The target is prostaglandin E synthase 2 from Halothiobacillus: MLTLYQFESCPFCWKVKSLLHFSKIPYTIVEVNPMNSKELEPLGLKKVPVLVDVEQVVSESSVVMDYINEHYAHLANDDTVPEWREWVDNTLVHYIPPIIYKDFGTAWQTFGQVLKPSGFGVMKRTMIRLAGSLAMSKSSQKKARERGISDAPTGLTEAVAHWVNDGLAGRTFHGGETPDLADLSVFGVFRSTDGLAAVSLAKASSPTFAKWYEQLKSMTASTAL

The starting binder is a nanobody, numbered sequentially along its chain: ELQLVESGGGLVQAGGSLTVSCAASGSTLLIQSMGWSRQAPGKERELVAEINPFGDTTYADTVKGRFTISRDNAKNTLYLQMNSLKPEDTAMYYCAAKYFDFFFFEFEEYWGQGTQVTVSG

The predicted pose of the binder on its target:
């Protein structure tokens, strides 16, 4: 039995979840409390995702994806997949926060989605939503600037074009007729914010991306858990 | 934008008491937790006490029962009441605030410039 320690809105968790869902691999979720990470203390870890397979504890999203692929999913991947996955983790993911946390109003809407799976009561959830919206609207812009991102919407649109033109390159998926780990990594990052401004922008910027995204969303709509 | 300014440090005799404070300016609704750390000459900085927005506190073993952390939300001020002071409590005391990044699932820390506490034996 696989157990995933996760935070529902974390993009790195969704890279792992997308692979599990696509491959119809059953697993149990432990939602980690973002305020204290108490659920991770017995494991001696501080970040999500963490996969537990009986006595094996695997951390770091790409390492977790490799573990799942080696032991369970067995998806084929070409020699370009590692470079795309590195681009996802180090470049693509950073365009999203300054969009979905652009200002207080946008952050407030985002937190309405982010906090839904939490076990917090109404009062605590409202307080976290208010404080988090203020914090994330400021810190997301600061972090984007530190990475040289001066116009996140344009940067995201260019990243989508790069994925479509150079990643998909006329194919249905990067993996050809079926998705590979690059597909699921790109998809997972966007899927973590499904229904929010970054996904809406990405889909509006490219009909090919929109079609690819909706196909993967359908293929990963597992109810096996 | 968040700024933390410590004050209240000074010289005090062993066995005495001192209160240090940390005034937070800027957006204080952003703070997930606040705390005090200290650094003695030639030593690494160590956590002394921490308080979360709900009032839960934690203390280093070396200060339990002697130090009390508290927070005045109306004044946006963090306090550390230090009683039964010992020469080994001599250090630069730093105020810190932690913000949680809900997207990347990680903490960010902000620090003040520190206030010196010197305990003479």
């Amino acid at each position: 039995m696989l157990t995933l320690y996760q935070f529902e809105s974390c993009p790195f968790c969704w890279k792992v979840k997308s692979l599990l869902h696509f491959s119809k691999i059953p697993y149990t979720i432990v939602e980690v409390n973002p305020m204290n990470s108490k659920e991770l203390e017995p494991l001696g870890l501080k970040k999500v995702p963490v996969l537990v397979d009986v006595e094996q504890v695997v951390s770091e999203s790409s390492v977790v994806m490799d573990y799942i692929n080696e032991h369970y999913a067995h998806l084929a991947n070409d020699d370009t997949v590692p470079e795309w996955r590195e681009w996802v983790d180090n470049t693509l993911v950073h365009y999203i926060p300054p969009i979905i946390y652009k200002d207080f109003g946008t952050a407030w809407q985002t937190f309405g989605q982010v906090l839904k799976p939490s076990g917090f009561g109404v009062m605590k959830r409202t307080m976290i939503r208010l404080a988090g919206s203020l914090a994330m609207s400021k810190s997301s812009q600061k972090k984007a600037r530190e990475r040289g991102i001066s116009d996140a919407p344009t940067g995201l649109t260019e990243a989508v074009a790069h994925w479509v033109n150079d990643g998909l390159a006329g194919r249905t998926f990067h993996g050809g007729e079926t998705p590979d780990l690059a597909d699921l990594s790109v998809f997972g990052v966007f899927r973590s914010t499904d229904g929010l401004a970054a996904v809406s922008l990405a889909k509006a910027s490219s009909p090919t991306f929109a079609k690819w995204y909706e196909q993967l969303k359908s293929m990963t709509a597992s109810t096996a858990l | 934008e968040l700024q933390l300014v410590e004050s209240g440090g000074g010289l005090v005799q062993a066995g005495g008491s001192l209160t240090v404070s940390c005034a937070a300016s800027g957006s204080t609704l952003l703070i997930q937790s606040m705390g005090w750390s200290r650094q003695a000459p030639g030593k690494e900085r160590e956590l002394v006490a921490e308080i979360n927005p709900f009032g839960d506190t934690t203390y280093a073993d070396t200060v339990k029962g002697r130090f009390t952390i508290s927070r005045d939300n109306a004044k946006n001020t963090l306090y550390l009441q230090m009683n039964s002071l010992k020469p080994e409590d001599t250090a630069m005391y730093y105020c810190a605030a932690k913000y949680f990044d809900f997207f990347f699932f990680e903490f960010e820390e902000y620090w003040g410039q520190g206030t010196q506490v010197t305990v003479s034996g």

All structures and changes in binding described here are predicted by computation, not measured.

## Step 1: L29F/D101G

Modeling suggests that, upon L29F/D101G, the binder loses affinity relative to the starting design, which serves as the reference until a variant surpasses it. In the reference, L29 in CDR1 rests against target L134, while D101 in CDR3 touches target M136 and forms a salt bridge with K143. Glycine cannot keep that bridge, a plausible cost, but the variant cannot be placed reliably and its contacts are unknown.

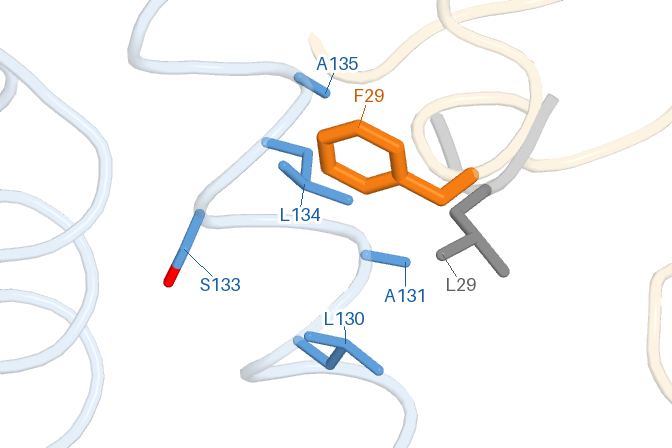
L29F laid onto the earlier pose near target A131, L134 and A135, with the old side chain gray, the new one orange and target residues blue. Here and below, any dashes link polar atoms that lie close in one sampled model; some don't hold up in repeat predictions, and the text doesn't count them.

## Step 2: L30F/F102Q

The computed result for L30F/F102Q is weaker binding. In the reference, L30 in CDR1 meets target A135, and F102 in CDR3 lies among target F7, P34, F111 and I128. A polar amide probably suits those nonpolar surroundings poorly, although the variant's pose is too uncertain to show what either new residue does.

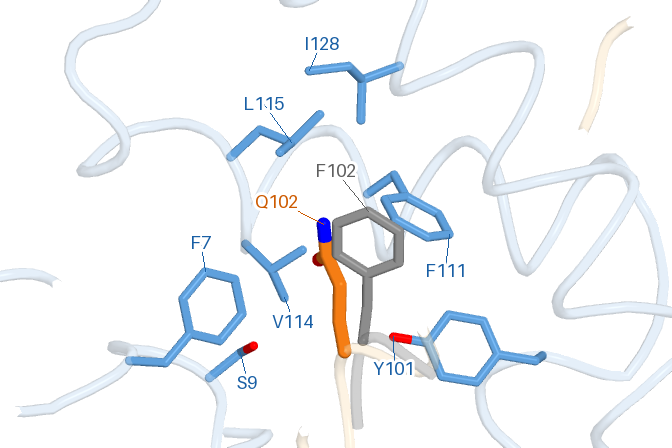
F102Q with target F7, F111, V114, L115 and I128.

## Step 3: F105A/F107W

F105A/F107W is predicted to bind more tightly than the reference. Both positions lie in CDR3. F105 contacts target F7, V32, P34 and V48, whereas the small alanine sits against F7 and C10. Binder F107 only grazes target P34, but tryptophan spreads across P34, M35, N36 and S37, and its backbone hydrogen-bonds to that of target K46.

The gain may reflect wider coverage of this target loop, an easier fit at binder position 105, or both. The variant becomes the reference.

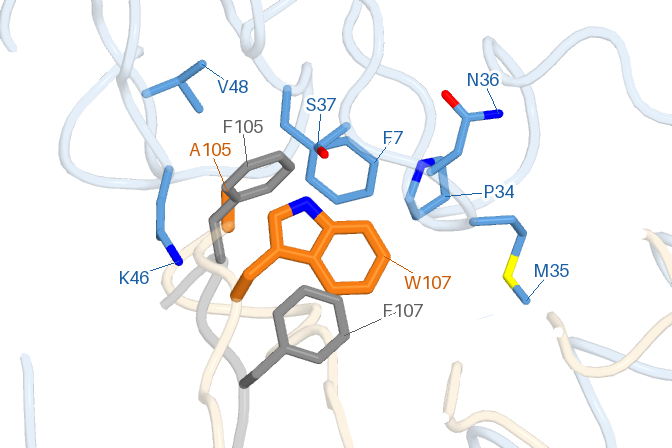
F105A/F107W with target F7, P34 to S37, K46 and V48.

## Step 4: I31L/Y99M

Introducing I31L/Y99M leaves predicted affinity about the same. In CDR1, I31 touches target A131 and A135, while leucine reaches M35, I128 and A131. In CDR3, Y99 skims target A135, M136 and S139, and methionine settles against A135. These look like exchanges of comparable nonpolar contacts, and neither substitution is kept.

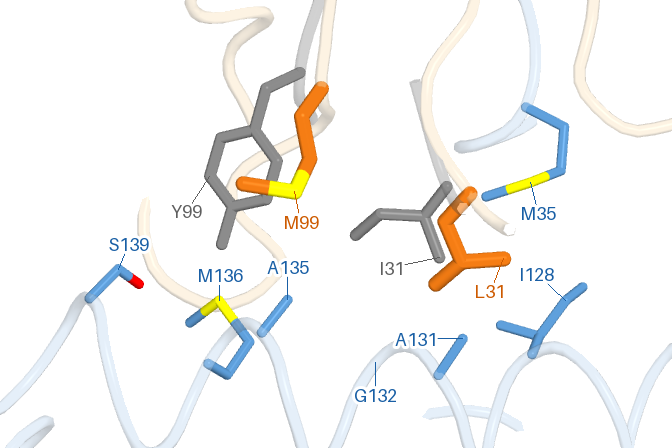
I31L/Y99M with target M35, I128, A131, A135 and S139.

## Step 5: T28V/P53F

T28V/P53F merits attention because it is predicted to improve binding. Position 28 in CDR1 makes no lasting target contact with either side chain. In CDR2, P53 reaches only target M35, whereas phenylalanine also meets M127, I128 and A131, spanning a loop and a helix. Binder I31 gives up target A131, and binder Q32 gains target M35. The ring's added hydrophobic contact is the likelier explanation, though it is not tested alone. Both substitutions enter the reference.

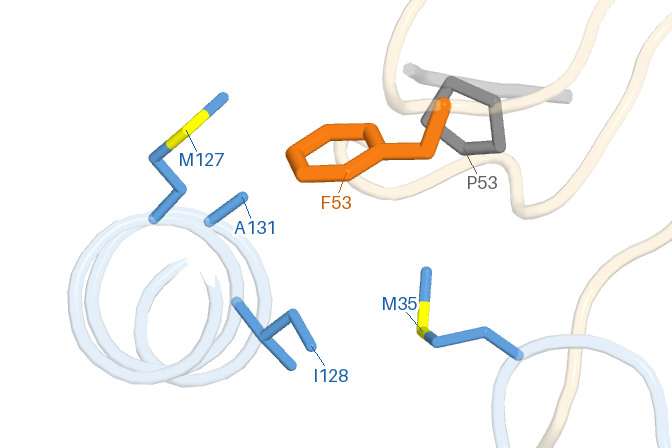
P53F with target M35, M127, I128 and A131.

## Step 6: F54Y/D101L

Modeling suggests that, with F54Y/D101L, the binder loses a great deal of affinity. F54 in CDR2 lies along target K124, M127 and I128; tyrosine leaves that helix and hydrogen-bonds to target N33. Leucine at binder position 101 loses both the contact with target M136 and the salt bridge to K143. A new hydrogen bond apparently cannot repay the lost packing and charge pairing, and the reference stands.

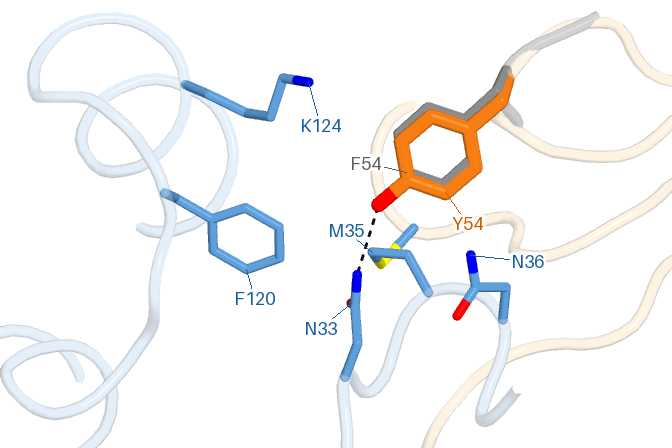
F54Y near target N33, N36 and K124, with the old binder laid onto the new pose.

## Step 7: L29D/A105G

For L29D/A105G, the computation gives weaker binding. Binder position 29 trades nonpolar contact with target L134 and A135 for a salt bridge to K138. Binder A105 fits against target F7 and C10, but glycine merely brushes F7 and P34. The cost of desolvating aspartate may offset its bridge, and glycine may loosen CDR3 as well as removing a useful methyl group.

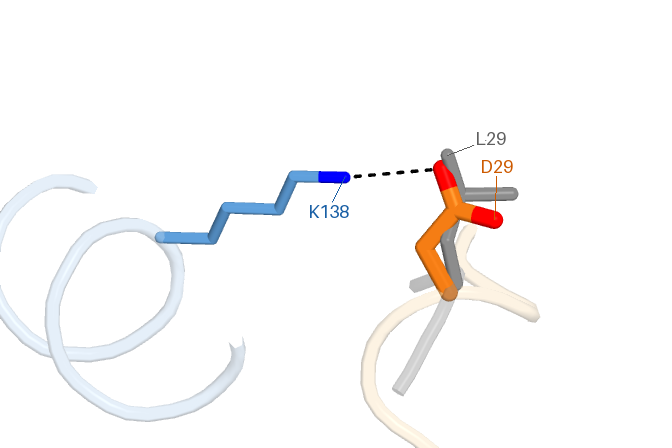
L29D near target K138, with the old binder laid onto the new pose.

## Step 8: F100V/F102Y

F100V/F102Y is expected to bind more loosely than the reference. In CDR3, F100 touches target F7 and P34, while valine touches P34 and M35. Tyrosine at binder position 102 keeps target P34, F111 and I128 but loses F7 and M136. Both positions thus let go of target F7, which suggests that aromatic packing there matters, without showing which substitution costs more.

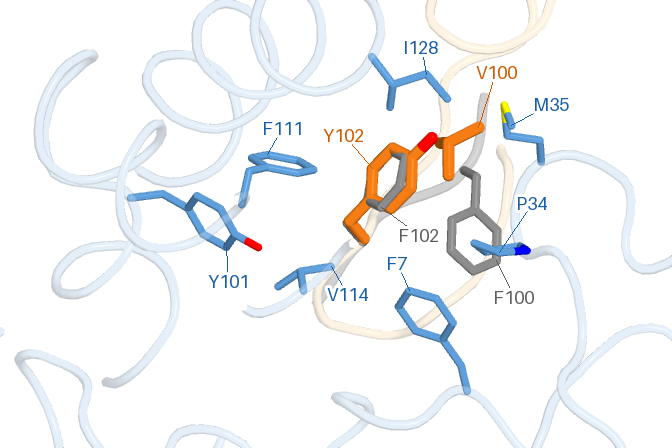
F100V/F102Y with target F7, P34, M35, F111 and I128.

## Step 9: L30Y/E109N

Introducing L30Y/E109N decreases predicted affinity. Binder L30 lies over target A131 and G132; the larger tyrosine sits farther along the helix, at L134, A135 and K138, and the whole pose shifts. In CDR3, E109 pairs with target K46, whereas neutral asparagine finds no stable partner. Either the displacement or the lost salt bridge could account for the decline.

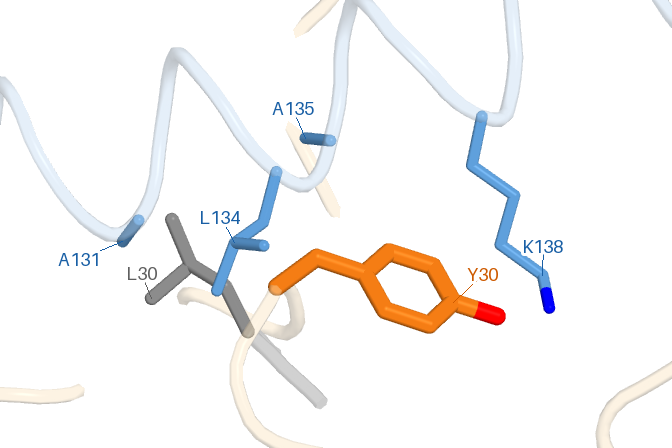
L30Y near target A131, L134, A135 and K138, with the old binder laid onto the new pose.

## Step 10: F100L/E109W

F100L/E109W merits attention because it is predicted to impair binding. Leucine at binder position 100 behaves like valine, keeping target P34 and exchanging F7 for M35. Tryptophan at binder position 109 forfeits the salt bridge to target K46 and gains no persistent contact. The recurrence of these losses supports, without proving, a preference for a ring at 100 and an acid at 109.

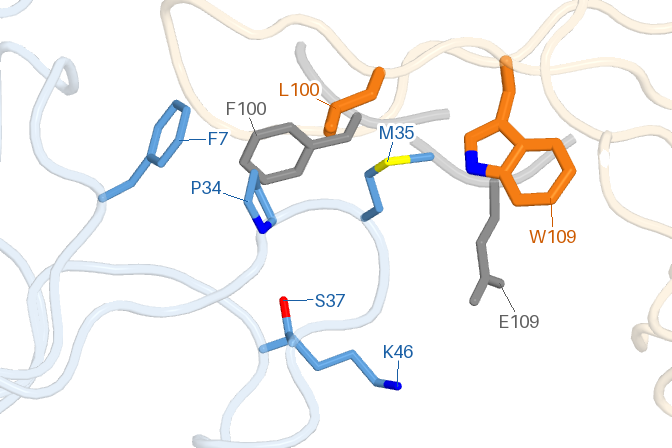
F100L/E109W with target F7, P34, M35 and K46.

## Step 11: F54Y/W107L

Modeling suggests that, upon F54Y/W107L, the binder loses affinity. Tyrosine again gives up the packing of F54 against target K124, M127 and I128, now only brushing N36 and K124. Leucine at binder position 107 abandons the target stretch from P34 to S37 for a main-chain hydrogen bond with K46, while binder Q32 takes up target N36 and S37. Since the tryptophan's contacts are partly replaced, suspicion falls more on F54Y.

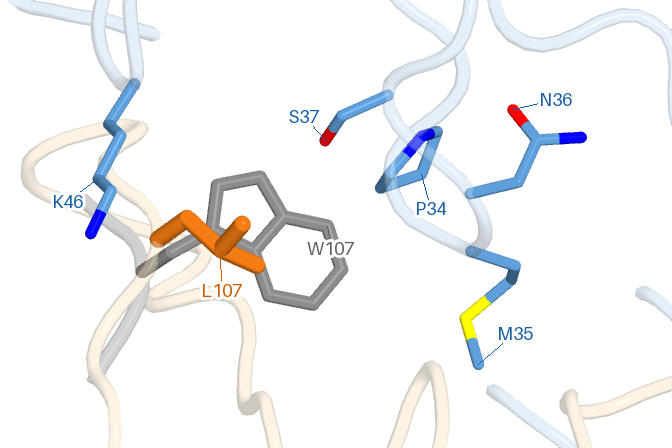
W107L with target P34 to S37 and K46.

## Step 12: F100I/F104D

The computed result for F100I/F104D is much weaker binding. F104 in CDR3 nestles among target F12, V93, H94 and P97, and aspartate retains only F12. Isoleucine at binder position 100 keeps target P34 but loses F7. Other aliphatic residues at 100 accompany smaller declines, so the severity here plausibly comes from putting a short, charged side chain into a largely hydrophobic site.

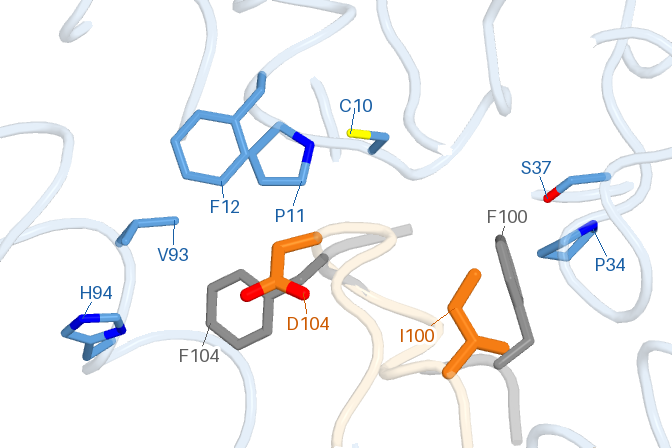
F100I/F104D with target F12, P34, V93 and H94.

## Step 13: W107V/E108A

W107V/E108A is predicted to bind more tightly than the reference. Valine releases target P34 through S37, lies against K46 and hydrogen-bonds to it backbone to backbone. Binder A105 gains a similar bond with target V48, and binder Q32 engages target N36 and S37. Alanine at 108, also in CDR3, loses the glutamate's salt bridge to target K143 and has no regular partner.

Beta-branched valine favors an extended backbone, which may help CDR3 pair with the target's main chain. Leucine in step 11 makes the same bond to target K46 without the added one to V48, although F54Y clouds that comparison. Both substitutions are carried into the new reference.

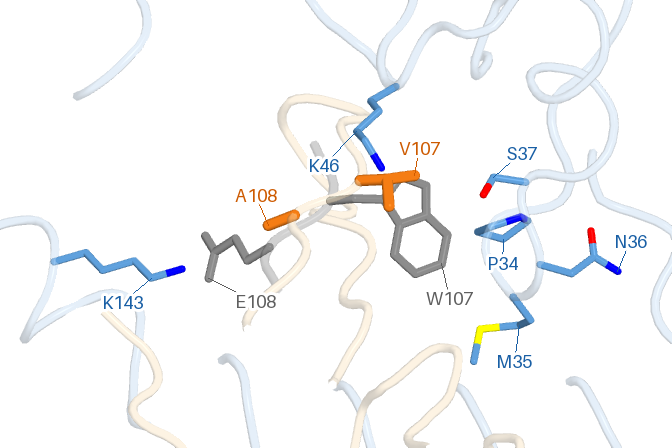
W107V/E108A with target P34 to S37, K46 and K143.

## Step 14: F100R/F103Y

Introducing F100R/F103Y sharply decreases predicted affinity. Arginine loses target F7 and hydrogen-bonds to S37 and the backbone of P34, while binder Q32 loses its own bonds to those same partners. In CDR3, Y103 keeps the phenylalanine's contacts with target P11, V93, I96, P97 and I100, adding a hydrogen bond to the V93 backbone.

The contacts alone do not explain so large a decline. Arginine may simply displace existing bonds, and burying a charge or a hydroxyl may cost more than the new bonds return.

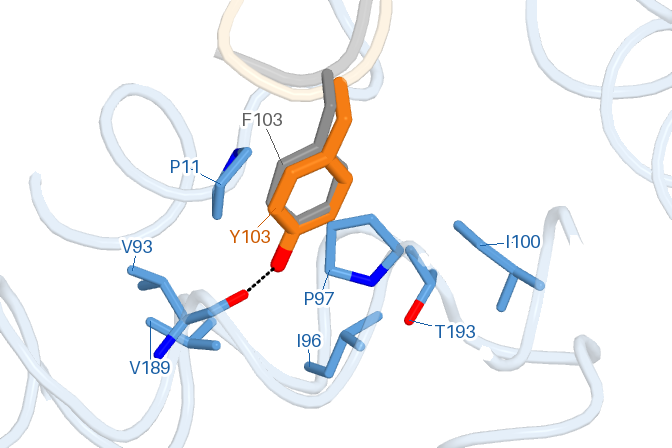
F103Y with target P11, V93, I96, P97 and I100.

## Step 15: L30V/F102Y

L30V/F102Y is of interest because it is expected to impair binding. The shorter valine keeps target G132 but no longer reaches A131. Tyrosine retains target F7, P34 and F111 while losing M35 and I128. Both variants containing F102Y shed nonpolar contacts and fall behind, suggesting that the hydroxyl fits poorly, though each carries a second substitution.

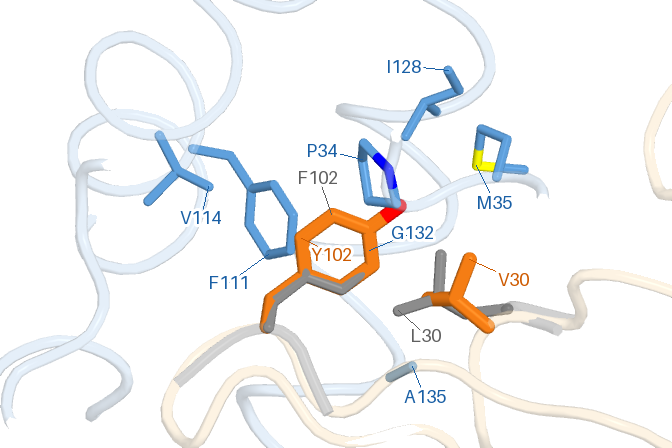
L30V/F102Y with target P34, M35, F111, I128 and G132.

## Step 16: F53L/E106L

Modeling suggests that, upon F53L/E106L, the binder suffers a large loss of affinity. Binder F53 spans target M35, M127, I128 and A131, whereas leucine reaches only M35. Position 106 in CDR3 touches target K47 with either side chain. The lost helix contacts mirror the gain in step 5 and are the likelier cause, although removing a negative charge beside a lysine may contribute. The reference is unchanged.

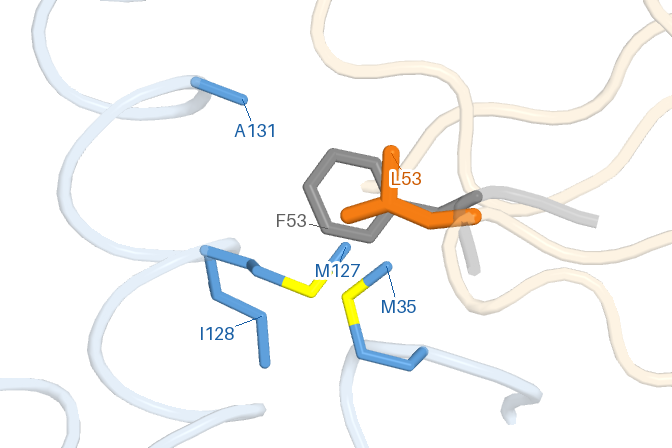
F53L with target M35, M127, I128 and A131.

## The design and its interface

The best design overall comes from step 13 and is predicted to bind far better than the start, from which it differs by T28V/P53F/F105A/F107V/E108A. Its interface is modeled with confidence, and its sequence is: ELQLVESGGGLVQAGGSLTVSCAASGSVLLIQSMGWSRQAPGKERELVAEINFFGDTTYADTVKGRFTISRDNAKNTLYLQMNSLKPEDTAMYYCAAKYFDFFFAEVAEYWGQGTQVTVSG

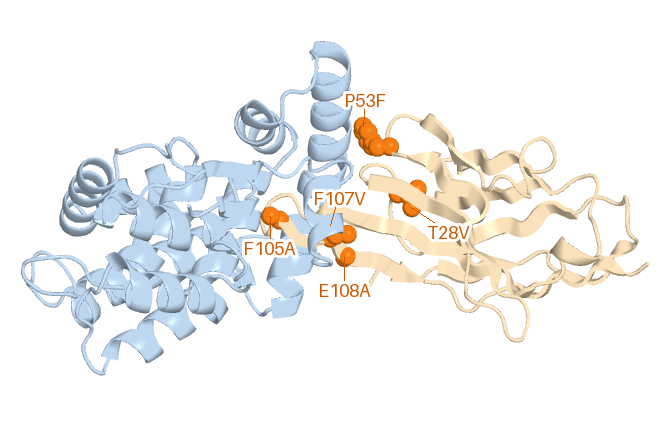
The whole final complex, with the target pale blue, the binder pale orange and side chains that differ from the start as orange spheres.

The predictions favor a binder that presents phenylalanine rings to the target's nonpolar surfaces, though paired substitutions make each positional preference an inference. In CDR3, F100 and F102 gather around target F7 and P34, while F103 and F104 cover target P11, F12 and the helix bearing V93. In CDR2, F53 and F54 link target M35 to M127 and I128.

Around these rings, the models favor alanine at binder position 105 and valine at 107, whose backbones pair with target V48 and K46. They also favor keeping binder L30 against target A131 and G132, and acidic E109 beside target K46, while binder Q32 supplies hydrogen bonds to target P34 and S37. Binder D101 seems worth retaining, whereas the charge at 108 appears dispensable.

The changes to avoid, on these predictions, are replacing the central rings with aliphatic, polar or charged side chains, even with tyrosine, and trading hydrophobic packing for an isolated hydrogen bond or salt bridge.